Interviewer: The target is bacterial Fumarase D: MISERVSDAYVYGEICQAIGRAAVLLCKSGEPVTKEAIQVMLEIYWEQQNDDFMNVIYEKAINALD

The starting antibody Fv, numbered sequentially along each chain, is: VH: EVHLVESGGGLVQPGRSLRLSCAASGFNFSKASMHWVRQAPGKGLEWVSDIRIPLDRTGYADSVKGRFTVSRDNAKNSLYLQMNSLRGEDTAIYYCAKQQAIVDDDVYLRLDVWGQGTTVTVSS VL: DIQMTQSPILLSASVGDRVTITCRASQSIRKHLNWYQQRTNGSPRLLIYAASTLQSGVPSRFSGSGSGTDFTLTINSLQPDDEADYYCQQSTLLPPWTFGAGTRLEIK

In silico complex, binder last:
Amino acid sequence: MISERVSDAYVYGEICQAIGRAAVLLCKSGEPVTKEAIQVMLEIYWEQQNDDFMNVIYEKAINALD
Amino acid sequence: EVHLVESGGGLVQPGRSLRLSCAASGFNFSKASMHWVRQAPGKGLEWVSDIRIPLDRTGYADSVKGRFTVSRDNAKNSLYLQMNSLRGEDTAIYYCAKQQAIVDDDVYLRLDVWGQGTTVTVSS
Amino acid sequence: DIQMTQSPILLSASVGDRVTITCRASQSIRKHLNWYQQRTNGSPRLLIYAASTLQSGVPSRFSGSGSGTDFTLTINSLQPDDEADYYCQQSTLLPPWTFGAGTRLEIK
Repeated sequence: MISERVSDAYVYGEICQAIGRAAVLLCKSGEPVTKEAIQVMLEIYWEQQNDDFMNVIYEKAINALD
Repeated sequence: EVHLVESGGGLVQPGRSLRLSCAASGFNFSKASMHWVRQAPGKGLEWVSDIRIPLDRTGYADSVKGRFTVSRDNAKNSLYLQMNSLRGEDTAIYYCAKQQAIVDDDVYLRLDVWGQGTTVTVSS
Repeated sequence: DIQMTQSPILLSASVGDRVTITCRASQSIRKHLNWYQQRTNGSPRLLIYAASTLQSGVPSRFSGSGSGTDFTLTINSLQPDDEADYYCQQSTLLPPWTFGAGTRLEIK
């Protein structure tokens, strides 16, 4: 039996949405939109919830900006 | 309810090492970013270091970078500061402080709970 | 690094007075400004964050204002146990999070 996995395209879409959410918040808050500021916001979003899938998404999003 | 207790301070000679501890209780320690802040005798507050959840990324003031290392042990609800190559200017009361959780889309970092401090004196 | 300049260094006032303490940042920090109180032999206590948001459990006679580079802490109707040192701190998204040098408030 093939284990059900979330597709690479779906995961990539979630990563981009997480980064986009961070960027929009930084803009609305008058904050500089930089790689480092986005990573800080992604860490904050990660700490605000406890969903295993989203934990993976936030980790991948942070690493994608390194 | 929420409580932080620092320990491990003392009198040490320049160039020596010291390890500070901060015991946490009354909150979910593993879900809290933590800071060290110091206060030299008769002086103001100086931010020293932090360790930020969930990745335990660390930050240091330029004055301590390369000499101090912050760490945590979530099983023991404890925060640590390893201080190497101590200098006279490191003489201070060292506080641990808890960062308040950001539970909405705000961007405002703040330190809502502080310990009583532990004193480090670096003197020949 | 962002420098925080706090004034006055020393302030003397009477019970019932309205006092103000100012803090200026070397560059815009928008509203990323905290105020702390430290009584003699005590630990710092958060009073205000986000320039003007009162921390839970802090009396309403404390208020904060400002944005950008210039910030004010106001204490209305000064009480005896307000005698303390007061510190501002910038808390922008990235370290270091620098403090002002402090203001000593003495009650006559």

Designer: All structures and outcomes here are computed predictions, not experimental measurements.

Interviewer: Does VH Arg52→Ser + VH Arg57→Asp + VL Leu93→Asn improve or worsen binding?

Designer: The starting antibody has no reliable pose, so its contacts are unknown. Predicted binding worsens, and the pose stays uncertain. CDR-H2 loses positive charge and CDR-L3 a hydrophobic side chain, but their effects can't be separated.

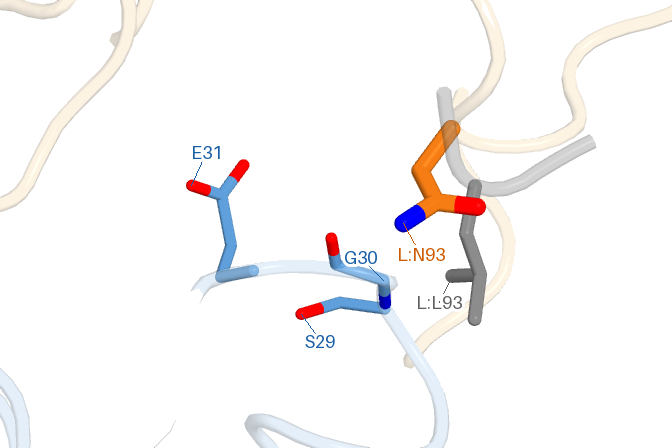
VL Leu93→Asn near target Ser29, Gly30 and Glu31, with the old binder overlaid on the new pose, the old side chain gray, the new orange and target residues blue. Each close-up shows one of several predicted models, with close polar atoms joined by dashes; the description keeps to bonds found in a majority of the models.

Interviewer: Does VH Asp105→Arg, in CDR-H3, bind better or worse than the parent sequence?

Designer: Worse; predicted binding drops. The replacement reverses a charge and lengthens the side chain, but without a dependable pose before or after, no contact explains the loss.

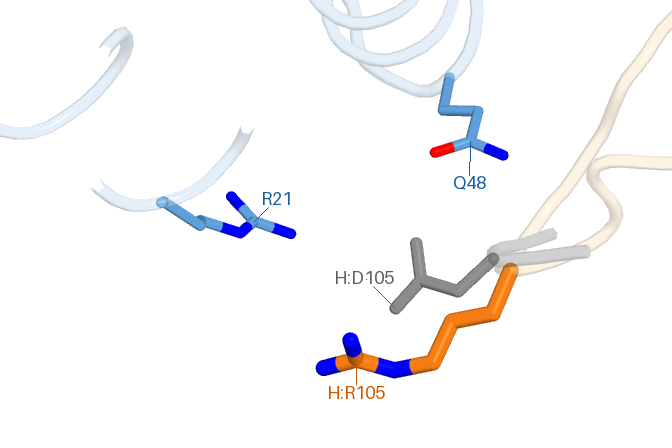
VH Asp105→Arg near target Arg21 and Gln48, with the old binder overlaid on the new pose.

Interviewer: True or false: VH Lys31→Gly + VH Ser33→Asn would outperform the parent sequence.

Designer: False, it is predicted to underperform, and its placement remains unclear. Glycine removes a positive charge and may loosen CDR-H1, though the larger asparagine could equally be responsible.

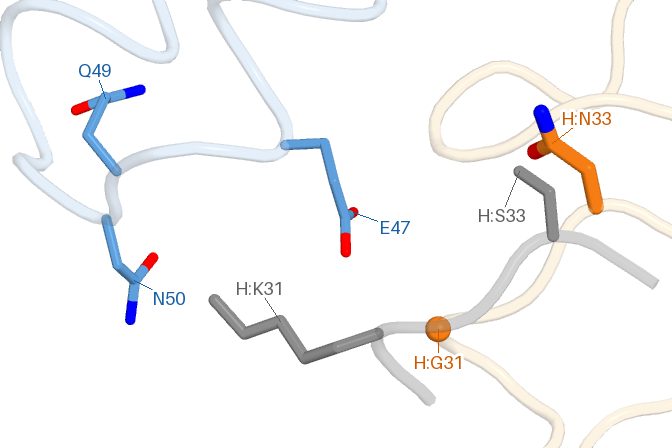
VH Lys31→Gly + VH Ser33→Asn with target Glu47, Gln49 and Asn50.

Interviewer: Evaluate VH Asp104→Tyr: better binder, worse binder, or equivalent?

Designer: A worse binder, as modelled. Trading a small acid for an aromatic ring in CDR-H3 yields no credible pose, so the cause stays open.

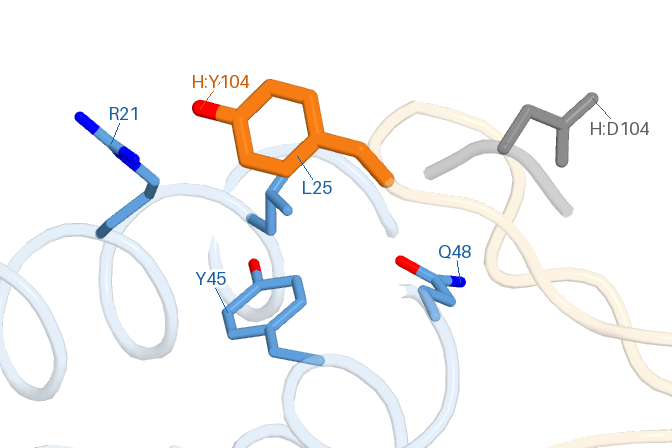
VH Asp104→Tyr with target Arg21, Leu25, Tyr45 and Gln48.

Interviewer: Can you tell me whether VH Arg57→Leu + VH Asp104→Glu improves or worsens binding?

Designer: It worsens predicted binding, again without trustworthy contacts. Glutamate keeps the CDR-H3 charge while leucine removes one from CDR-H2, making leucine the more drastic replacement, though neither is tested alone.

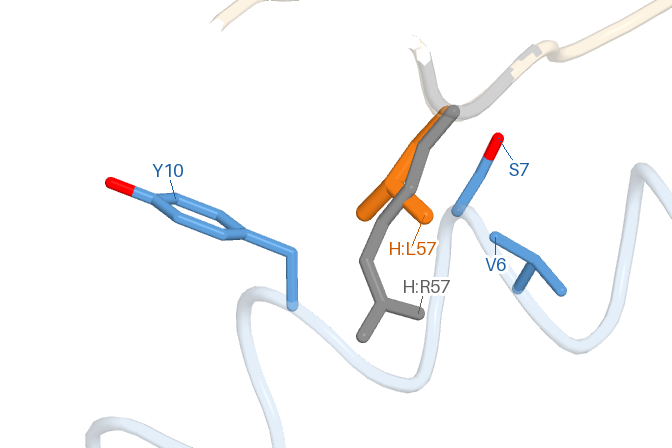
VH Arg57→Leu near target Val6, Ser7 and Tyr10, with the old binder overlaid on the new pose.

Interviewer: I'm deciding whether to order VH Lys31→Ser + VH Arg57→Tyr + VL His32→Tyr. Is it better or worse than the parent sequence?

Designer: Worse; expected binding falls. Tyrosines often serve antibody interfaces well, but this design finds no settled position. Losing positive charges may hurt against a target that is acidic overall.

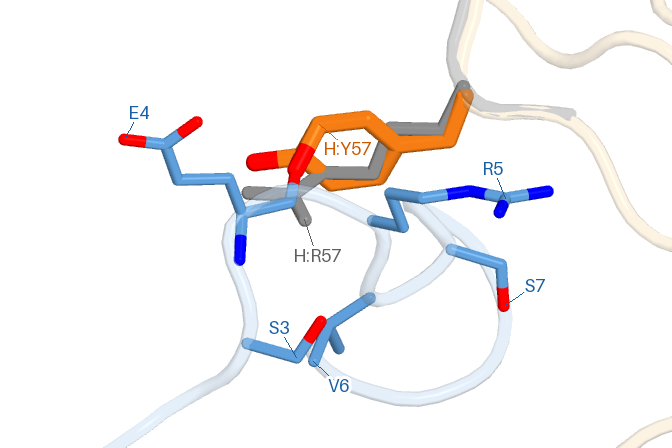
VH Arg57→Tyr near target Ser3 through Ser7, with the old binder overlaid on the new pose.

Interviewer: True or false: VH Leu55→Val + VH Val107→Asn + VL Leu93→His would beat the parent sequence.

Designer: False, it falls behind in the prediction. Each replacement shrinks a hydrophobic side chain or makes it polar, which might cost packing, but the pose is too uncertain to tell.

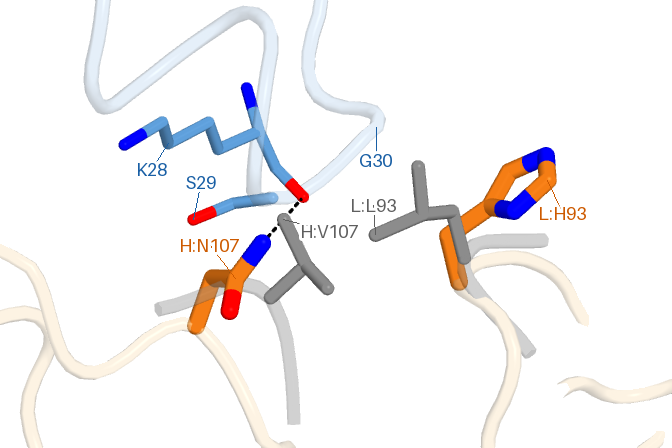
VL Leu93→His + VH Val107→Asn near target Lys28, Ser29 and Gly30, with the old binder overlaid on the new pose.

Interviewer: How would you rate VH Lys31→Met + VH Leu55→Phe + VH Val107→Asp: better, worse, or equivalent?

Designer: Worse, computationally. The binder becomes more negative and CDR-H2 bulkier, and with the docking unresolved I can't say which matters.

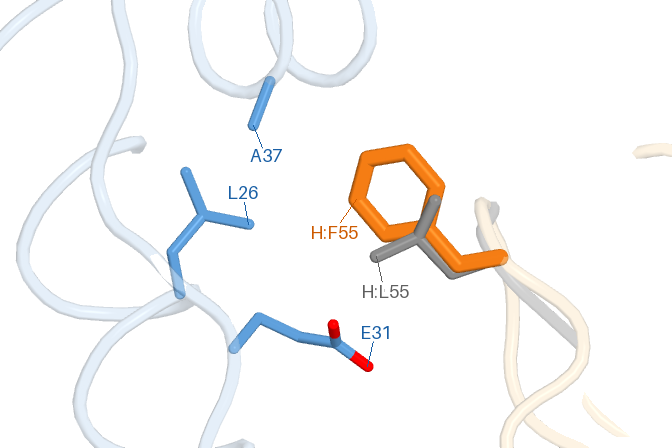
VH Leu55→Phe near target Leu26, Glu31 and Ala37, with the old binder overlaid on the new pose.

Interviewer: Does VH Ile53→Leu + VH Arg57→Pro + VL Leu94→Pro help or hurt?

Designer: It hurts predicted binding. Prolines restrict the backbone and could reshape CDR-H2 and CDR-L3, although there are no reliable contacts to support that explanation.

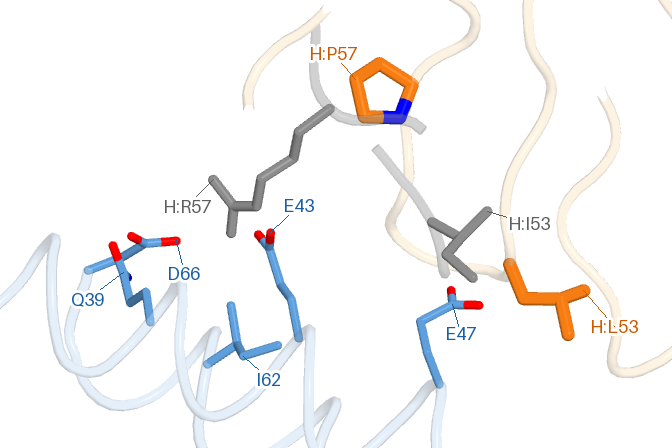
VH Arg57→Pro + VH Ile53→Leu with target Gln39, Glu43, Glu47, Ile62 and Asp66.

Interviewer: Would VH Arg57→Ile alone bind better or worse than the parent sequence?

Designer: Worse in the model, so the starting antibody remains the parent sequence. The pose is still doubtful, but this design isolates the position and suggests that arginine's charge or reach is useful.

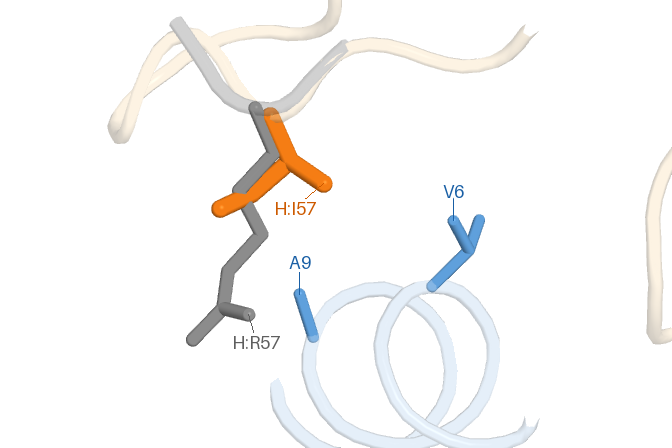
VH Arg57→Ile near target Val6 and Ala9, with the old binder overlaid on the new pose.

Interviewer: True or false: VH Ser33→Ala + VH Leu55→Thr would outperform the parent sequence.

Designer: Neither old residue has contacts I can trust. True, it is predicted to do better, and it becomes the parent sequence. A defined pose appears, with VH Thr55 hydrogen-bonding to target Glu43 and resting against both that residue and target Trp46. VH Ala33 makes no lasting contact but might influence loop shape, so neither replacement gets sole credit.

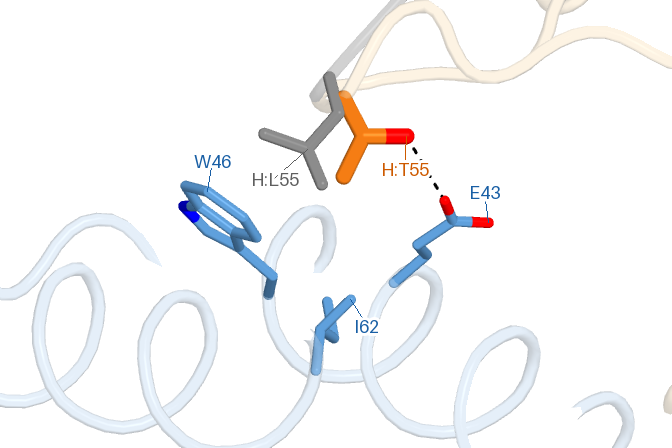
VH Leu55→Thr with target Glu43, Trp46 and Ile62.

Interviewer: Evaluate VL Leu94→Tyr: better binder, worse binder, or equivalent?

Designer: This CDR-L3 leucine lies against Glu36, Ala37 and Val40 on a target helix. The design is a far worse binder in the prediction, so leucine stays. The defined pose disappears, perhaps because the large, rigid ring can't fit against that helix.

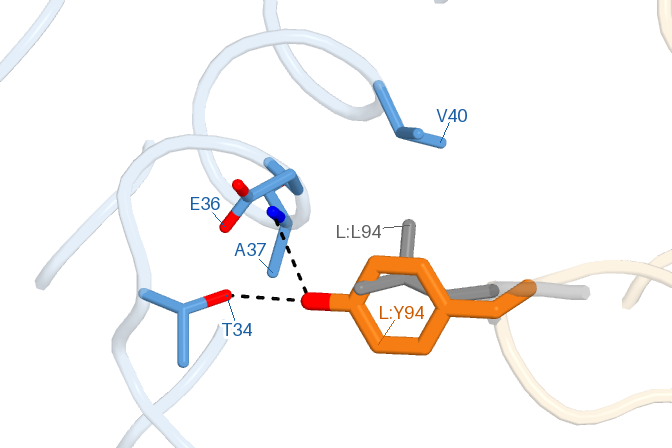
VL Leu94→Tyr with target Thr34, Glu36, Ala37 and Val40.

Interviewer: Does VH Thr55→Ser improve or worsen binding?

Designer: The threonine touches target Trp46 and Glu43, hydrogen-bonding to the latter. Serine greatly worsens predicted binding and is not kept. The binder can no longer be placed reliably. Serine retains the hydroxyl but lacks the methyl group, which suggests that nonpolar bulk or shape matters here and a hydroxyl alone is insufficient.

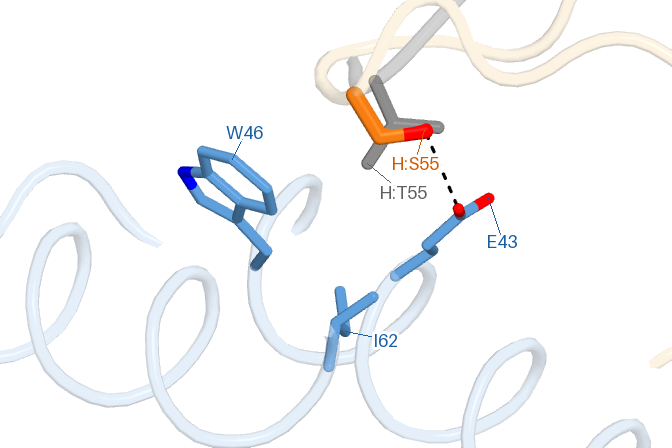
VH Thr55→Ser with target Glu43, Trp46 and Ile62.

Interviewer: I'm considering ordering VH Gln99→Arg. Does it bind better or worse than the parent sequence?

Designer: This CDR-H3 glutamine has no consistent contact with the target. The design is far better; predicted binding rises sharply, making it the new parent sequence. VH Arg99 forms a salt bridge with target Glu47, probably because it has the length and charge that glutamine lacks.

Its surroundings shift too. VH Lys31 gives up its own bridge to target Glu47, settles against target Trp46, and hydrogen-bonds to the backbone of target Trp46 and Gln49. Target Glu43 loses its packing with VH Pro54 and its hydrogen bond with VH Thr55, so that bond looks dispensable.

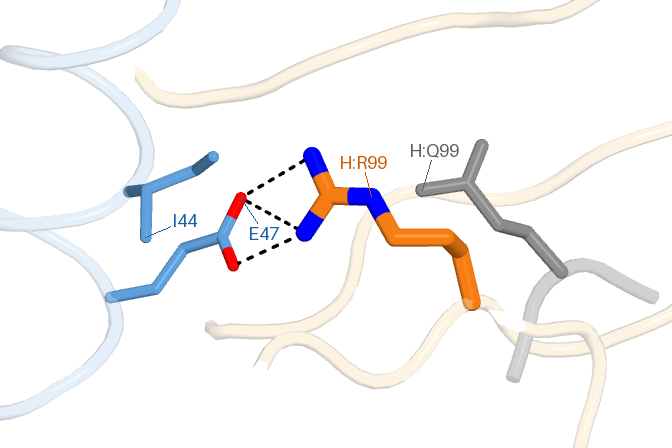
VH Gln99→Arg with target Ile44 and Glu47.

Interviewer: True or false: VH Ile53→Pro + VH Thr55→Leu + VL Leu93→Val would beat the parent sequence.

Designer: VH Ile53 rests on target Trp46 and Glu47, while VH Thr55 now only grazes target Glu43, Glu59, Ile62 and Asn63. VL Leu93 sits against target Glu31, Ala37, Val40 and Met41. True, predicted binding improves, and all three replacements carry forward.

VH Pro53 keeps only the contact with target Trp46, and VH Leu55 meets target Ile62. VL Val93 retains leucine's partners, adds target Leu26, and hydrogen-bonds through its backbone to target Glu31. Nearby, VL His32, Thr92 and Leu94 gain packing with target Ser29, Glu31 and Ala37, respectively. Lost are VH Lys31's hydrogen bond to target Asn55, VH Pro54's contact with target Ile62, and VL Arg30's salt bridge with target Glu31.

The shorter valine may let VL sit closer, and proline may stiffen CDR-H2, but no replacement is isolated. The return of VH Leu55 also shows that leucine there is compatible with a defined pose.

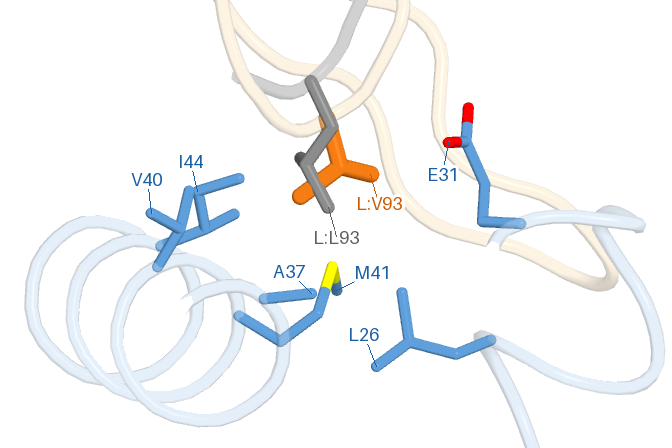
VL Leu93→Val with target Leu26, Glu31, Ala37, Val40, Met41 and Ile44.

Interviewer: Evaluate VL Leu94→Ser: better, worse, or equivalent?

Designer: The leucine covers target Glu36, Ala37 and Val40. Predicted binding is about equivalent, and the parent sequence stays. Serine only brushes target Glu31 and Ala37, so leucine's packing seems to add little. The position appears to tolerate a small side chain better than a bulky ring, although tyrosine is assessed in a different parent sequence.

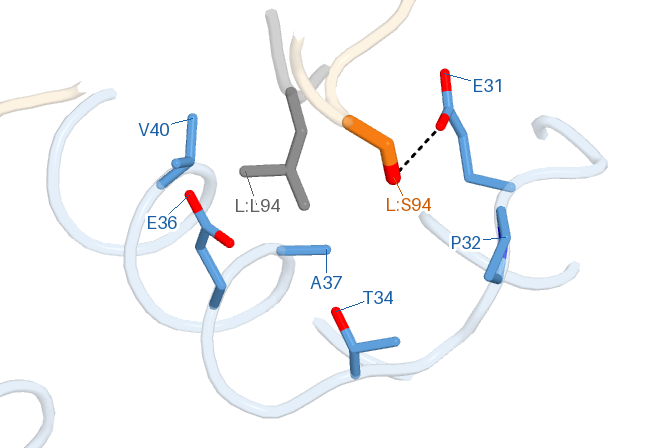
VL Leu94→Ser with target Glu31, Glu36, Ala37 and Val40.

Interviewer: Which design is best overall?

Designer: The one carrying VH Ser33→Ala + VH Ile53→Pro + VH Gln99→Arg + VL Leu93→Val. It is predicted to bind far better than the start, with a confidently modelled interface: VH: EVHLVESGGGLVQPGRSLRLSCAASGFNFSKAAMHWVRQAPGKGLEWVSDIRPPLDRTGYADSVKGRFTVSRDNAKNSLYLQMNSLRGEDTAIYYCAKRQAIVDDDVYLRLDVWGQGTTVTVSS VL: DIQMTQSPILLSASVGDRVTITCRASQSIRKHLNWYQQRTNGSPRLLIYAASTLQSGVPSRFSGSGSGTDFTLTINSLQPDDEADYYCQQSTVLPPWTFGAGTRLEIK

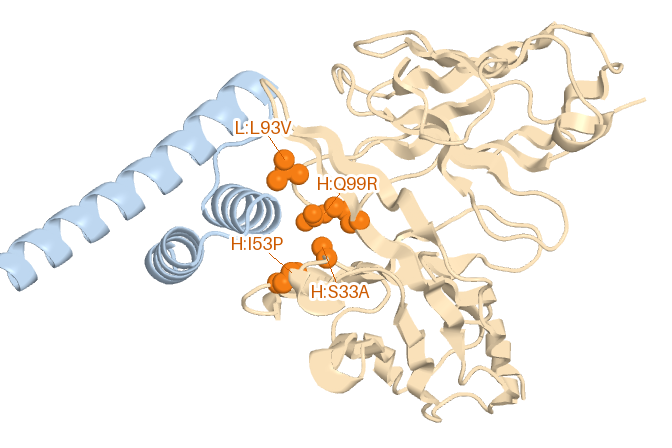
The whole final complex, with the target pale blue, the binder pale orange and side chains that differ from the start as orange spheres.

Interviewer: What does this target want from a binder?

Designer: The predictions favor long, positive side chains facing its acidic helices. VH Arg99 pairs with target Glu47 and is the clearest single gain. VH Arg52 bridges to target Glu43, while VH Arg57 bridges to target Glu43 and Asp66 and hydrogen-bonds to target Gln39. VH Lys31 adds hydrogen bonds to the target's backbone.

They also favor compact nonpolar packing beside those charges. VH Pro53 and Pro54 lie on target Trp46, VH Leu55 on target Ile62, VH Ala101 and Leu109 on target Ile44, and VH Val107 on target Met41. VL Val93 fits the patch formed by target Leu26, Ala37, Val40 and Met41.

They disfavor giving up VH Arg57, shrinking VH position 55 to serine, and placing tyrosine at VL position 94, where leucine or serine serves. VH Asp104→Tyr and VH Asp105→Arg also lower predicted binding in the starting antibody, for reasons the contacts don't reveal.